# Editing a minibinder against an HPt domain

A histidine stands out on the helical face targeted here, which belongs to an HPt domain-containing protein from Spirochaetota. HPt domains use a histidine to relay phosphoryl groups during signalling. Every structure and binding effect described below was computed, and none was measured.

Target: MEHFDKIALIKRVKNNDSLLSKLIEIAKEDIPEDIKTLEIQFKNAEYSKMKETAHSIKGTGLNMSFDYLAEIALELEKINETEYNSIPELITSLKNEFALLLKEL

Starting binder: DDDDEIKEEIKELVKEFLWELLELGNPDYAKLAMRIFKVVMENAENPEETLEIIRDFGEDMIKGAKKSQ

Here is the predicted structure of the unmutated complex.
Amino acid sequence: MEHFDKIALIKRVKNNDSLLSKLIEIAKEDIPEDIKTLEIQFKNAEYSKMKETAHSIKGTGLNMSFDYLAEIALELEKINETEYNSIPELITSLKNEFALLLKEL
Amino acid sequence: DDDDEIKEEIKELVKEFLWELLELGNPDYAKLAMRIFKVVMENAENPEETLEIIRDFGEDMIKGAKKSQ
Repeated sequence: MEHFDKIALIKRVKNNDSLLSKLIEIAKEDIPEDIKTLEIQFKNAEYSKMKETAHSIKGTGLNMSFDYLAEIALELEKINETEYNSIPELITSLKNEFALLLKEL
Repeated sequence: DDDDEIKEEIKELVKEFLWELLELGNPDYAKLAMRIFKVVMENAENPEETLEIIRDFGEDMIKGAKKSQ
């Protein structure tokens, strides 16, 4: 299972290691805070806000080439009301995927 | 000189991307874009590299924003 295309990210920054490190810092700061926010919004039944937070996680993931993280976030962003019972599993998947990405950064 | 032309092109491209992201209806996504563009402008080696990276990230952000709806 592909967690992250590091080669693609390095190419996007023209092999600039300093720039790469700074962008990774953005992801390391933003993604865990957004996951926390998303989980709180879910617990409070704030589903519209939860979807906005999922949109933000997807954006960061796509820009950093965290393709699987972004796919999970997209599922949360587009989830229908009839599927809301799967949200806890999707949140768990987000947390697990980010933990795996941290091992590779 | 050539650097001045490219710097003006960077400014216009950033404005265009940010405007389009705001029109797609998510101000948090535009804030993310602004943070990324700022880091690129502060850390890329030259204006040409800056322009190329901003174009690539900006196009990807627009594509991602459209996938939401």

The 69-residue binder met the target mainly through its second and third helices, with its N26 and Y29 against the target's H55. Each trial edited the template, meaning the best design so far.

## The connecting loop and the central contacts

Trial 1 made A44Y in the loop between those helices, where alanine only grazed the target's N16. Predicted binding was weaker. The model could not place the variant reliably, so a poor fit for the bulky ring is only an inference.

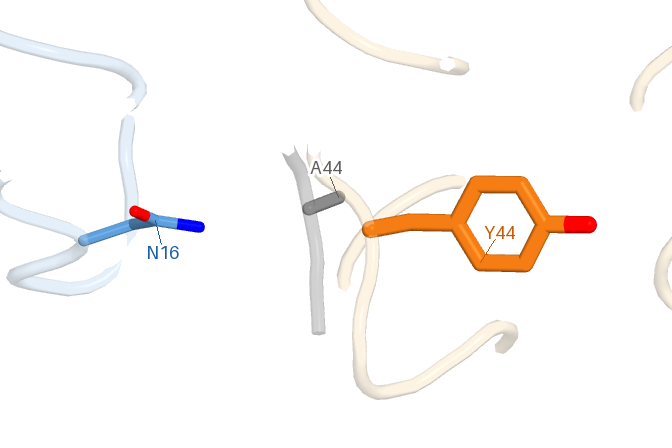
A44Y near the target's N16, with the old side chain gray, the new one orange and the target's residues blue. Dashes in these pictures mark polar contacts in a single prediction; the text goes by what most predictions agree on, which may be fewer bonds.

In trial 2, I36L altered a helix 2 residue that rested against the target's L23 and N63. The edit was predicted to be tolerated, though it was not kept. Leucine held on to L23 but not N63, and its similar size and hydrophobicity probably made it an adequate substitute.

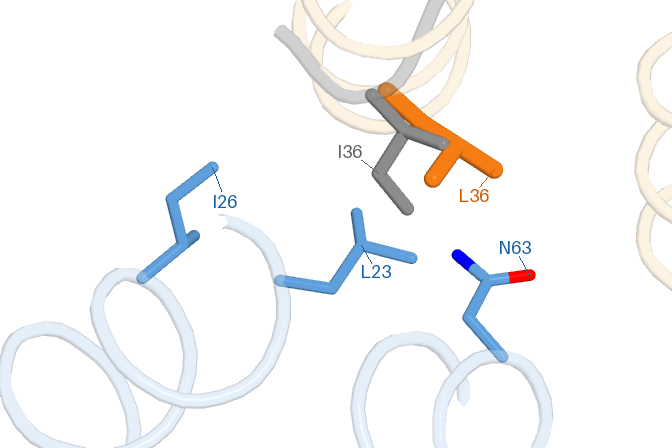
I36L beside the target's L23, I26 and N63.

Trial 3, F57S, replaced a helix 3 ring that touched the target's R12, V13, L23 and N63. By the model, the variant was less likely to bind. Its placement was uncertain, but a small polar serine presumably could not fill the ring's space.

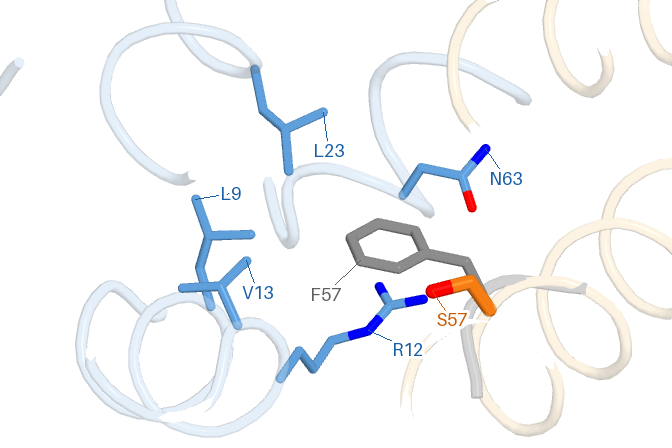
F57S laid onto the template's pose, with the target's L9, R12, V13, L23 and N63.

## Around the target's histidine helix

Trial 4 introduced G64Q late in helix 3, where glycine made a backbone hydrogen bond to the target's K58. Predicted binding became much stronger, and this design became the template. Glutamine lay against the target's L62, while the K58 bond and some packing by the binder's I53, F57 and D60 disappeared. The gain may reflect both the newly covered surface and glutamine's greater preference for a helix.

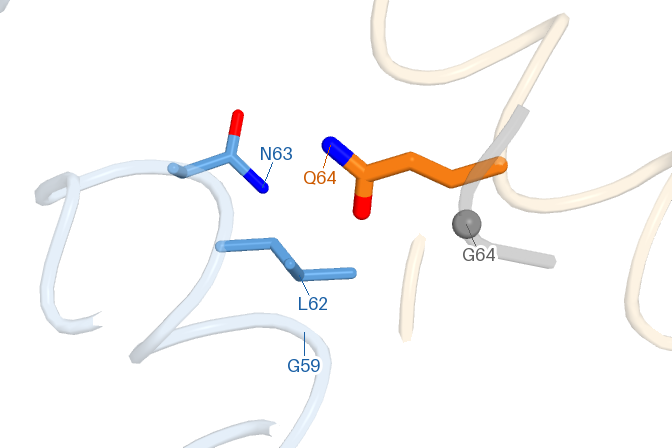
G64Q with the target's G59, L62 and N63.

L32F, in trial 5, changed a helix 2 leucine that now sat against the target's G59. The model judged it severely damaging. Phenylalanine touched the target's I26, T60 and N63 instead, and the binder's D28 and I36 lost their contacts with the target's S56 and N63, respectively. A target glycine lets a helix approach closely, and the ring may have disturbed that fit despite its new contacts.

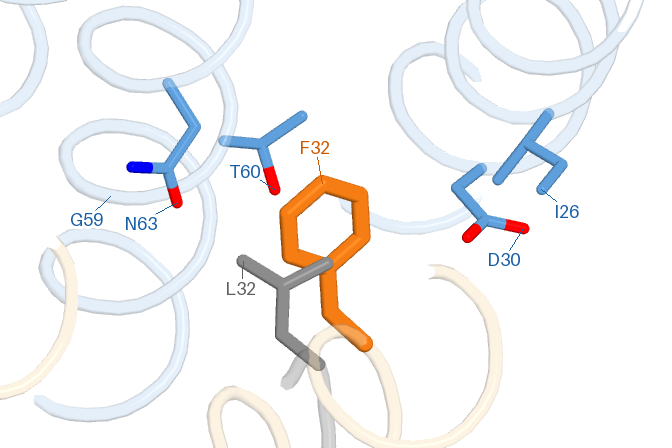
L32F among the target's I26, D30, G59, T60 and N63.

Trial 6 tested F57D, replacing the ring that in this template leaned on the target's R12 and V13. Predicted binding was far weaker, and no dependable arrangement emerged. The nearby arginine apparently could not compensate for losing the ring and putting a charge among hydrophobic side chains.

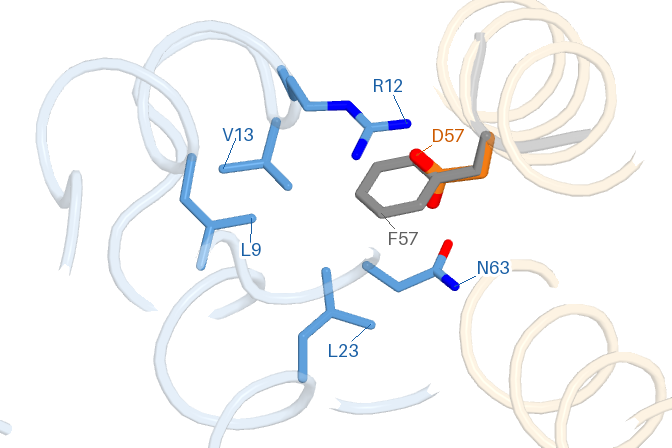
F57D laid onto the template's pose, with the target's L9, R12, V13, L23 and N63.

Trial 7 made D28P at the start of helix 2, where aspartate hydrogen-bonded to the target's S56. This was predicted to be advantageous and joined G64Q in the template. Proline gave up the bond and settled against the target's H55. It suits the first turn of a helix, so it may have stiffened this end while covering the histidine.

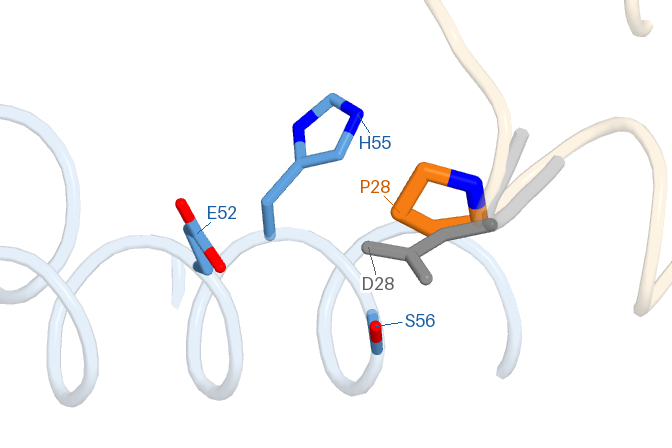
D28P near the target's E52, H55 and S56.

## The periphery and the charged contacts

In trial 8, D4E changed a helix 1 residue with no lasting target contact. Predicted binding was essentially unchanged, and the template stayed. Glutamate made no lasting contact either, and the loss of a hydrogen bond between the binder's E49 and the target's N16 seemed to matter little.

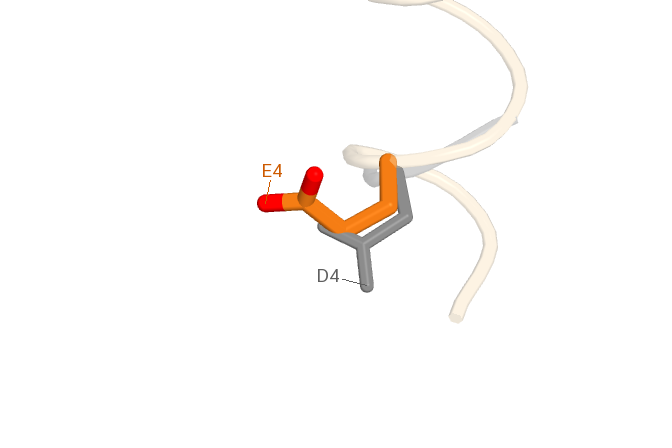
D4E, with no target residue close enough to be drawn.

Trial 9, A44I, returned to the loop alanine that brushed the target's N16. The variant was less likely to bind, by the model. Isoleucine reached the target's L19, but the binder's N43 and E49 lost their hydrogen bonds to N16, and N43 left L19. As with tyrosine, added bulk may have unsettled the loop.

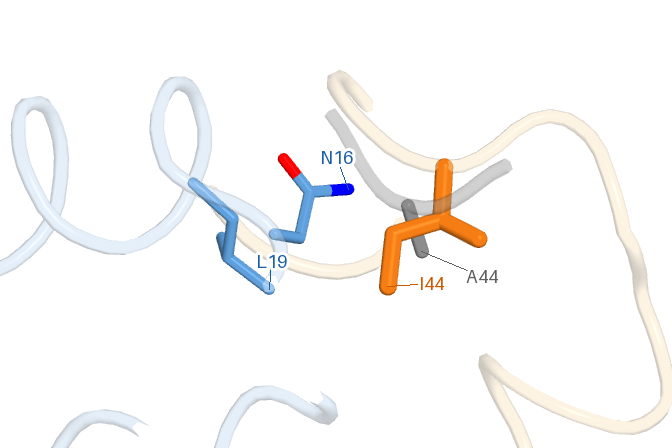
A44I beside the target's N16 and L19.

D60A, in trial 10, removed a helix 3 aspartate that formed a salt bridge with the target's R12. It was predicted to be tolerated but was not adopted. Alanine hardly reached R12, while the binder's Q64 gained a hydrogen bond to the target's N63. That bond, or the binder's D56 still pairing with R12, may have cushioned the loss.

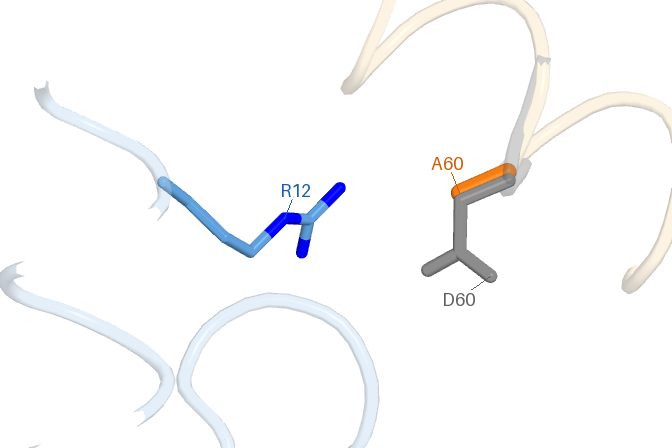
D60A next to the target's R12.

Trial 11 made E45D at a loop position only marginally in contact with the target's N16. Predicted binding held level, leaving the template as it was. Aspartate did hydrogen-bond to N16, but an exposed bond competes with water and probably added little.

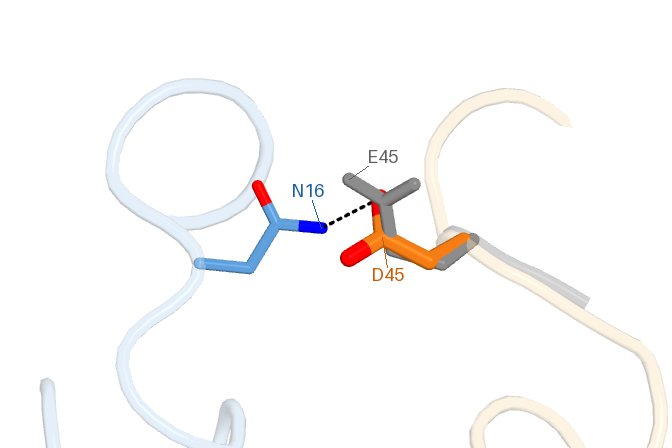
E45D near the target's N16.

In trial 12, E52D shortened a binder glutamate in helix 3 that both lay along the target's K14 and formed a salt bridge with it. The model saw no real difference, and the edit was set aside. Aspartate kept the bridge without the packing, suggesting that the extra length was dispensable.

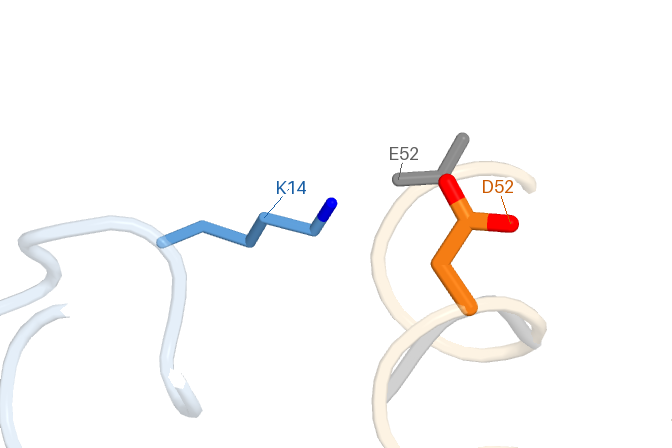
The binder's E52D with the target's K14.

Trial 13 applied R35K to a helix 2 arginine that touched the target's I26 and formed salt bridges with its E29 and D30. Predicted binding was stronger, and the edit entered the template. Lysine retained I26 and the D30 bridge but let go of E29. The contacts alone do not explain the gain.

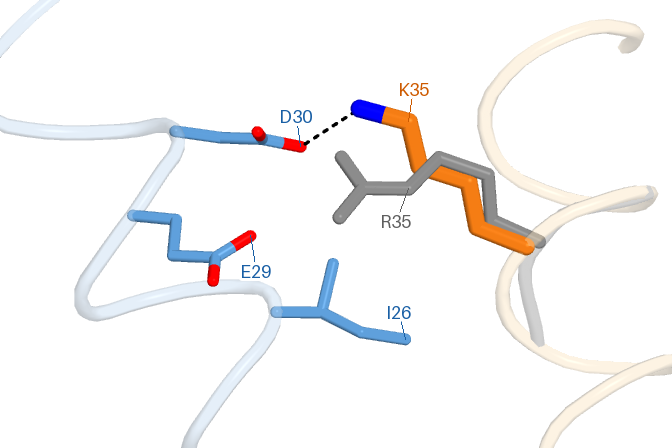
R35K with the target's I26, E29 and D30.

## The core and the target's arginine

Trial 14 made F57L, where phenylalanine now contacted the target's R12, V13 and N63. The model rated the variant much less likely to bind. Leucine kept only R12, and the binder's E52 stopped lying along the target's K14. Taken with serine and aspartate, this suggests that the position needed the ring's size and shape as well as its hydrophobicity.

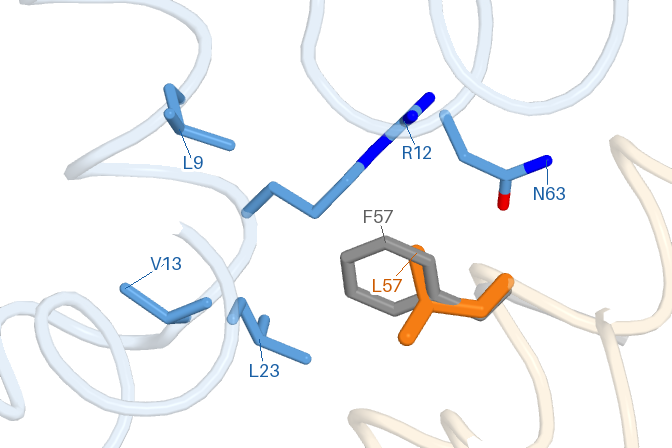
F57L among the target's L9, R12, V13, L23 and N63.

I36V, in trial 15, trimmed the isoleucine wedged against the target's L23 and N63. It was predicted to be damaging. Valine retained only L23, and the binder's M61 also lost the target's N63, although some contacts formed elsewhere. Since leucine had given up N63 without a penalty, valine's smaller volume is the likelier cause.

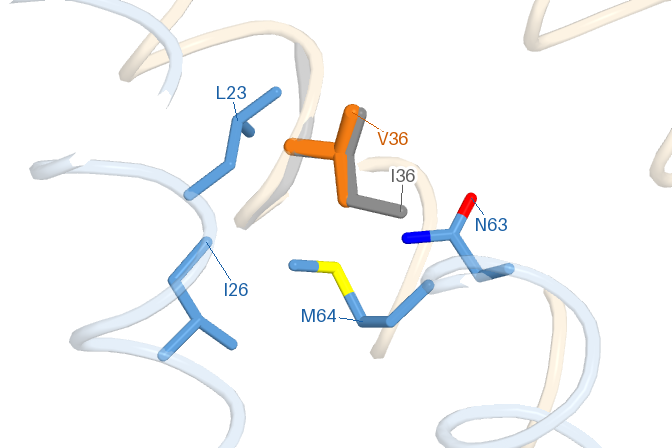
I36V with the target's L23, I26, N63 and M64.

Trial 16, D56W, replaced a helix 3 aspartate that was salt-bridged to the target's R12. Predicted binding fell sharply. Tryptophan rested against R12 without pairing with its charge. The lost bridge, the added bulk or both could have been responsible.

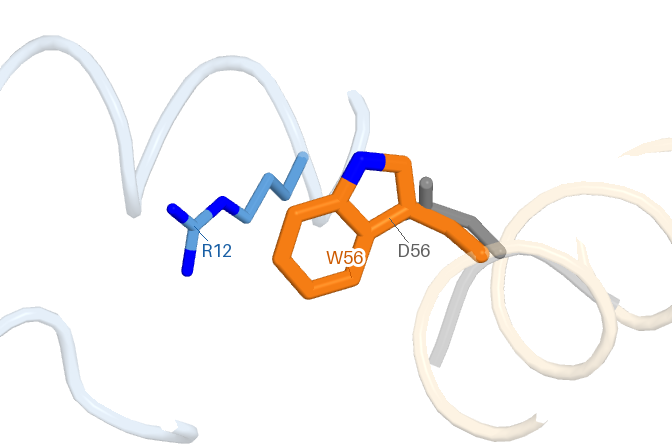
D56W beside the target's R12.

## The whole interface

The best design carried D28P/R35K/G64Q. Its predicted binding was much stronger than the starting binder's, and its interface was modelled with confidence.

Final binder: DDDDEIKEEIKELVKEFLWELLELGNPPYAKLAMKIFKVVMENAENPEETLEIIRDFGEDMIKQAKKSQ

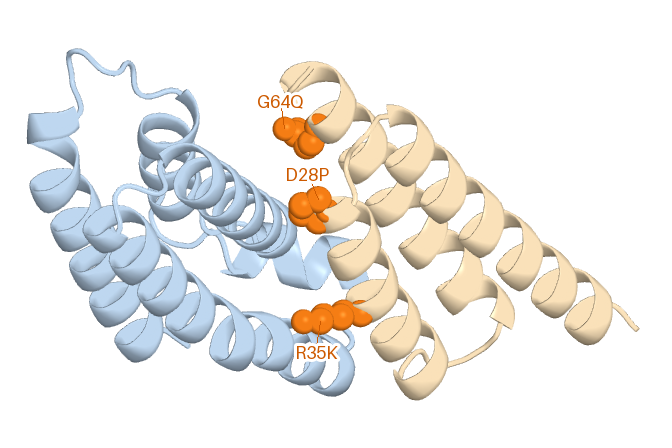
The final complex, with the target pale blue, the binder pale orange and the side chains that differ from the start as orange spheres.

The predictions favor a closely fitted hydrophobic center on the binder: phenylalanine at 57 against the target's R12, V13 and N63, isoleucine or leucine at 36 against its L23, and leucine at 32 over its G59. Around that center, they favor proline at binder position 28 against the target's H55, glutamine at 64 against its L62, and lysine at 35 paired with its D30.

Among the binder's acidic residues, aspartate at 56 is worth keeping opposite the target's R12, whereas positions 4, 45, 52 and 60 accepted the substitutions tried. The predictions argue against shrinking binder residues 36 or 57, and against adding bulk at 32, 44 or 56, even where the larger side chain makes new contacts.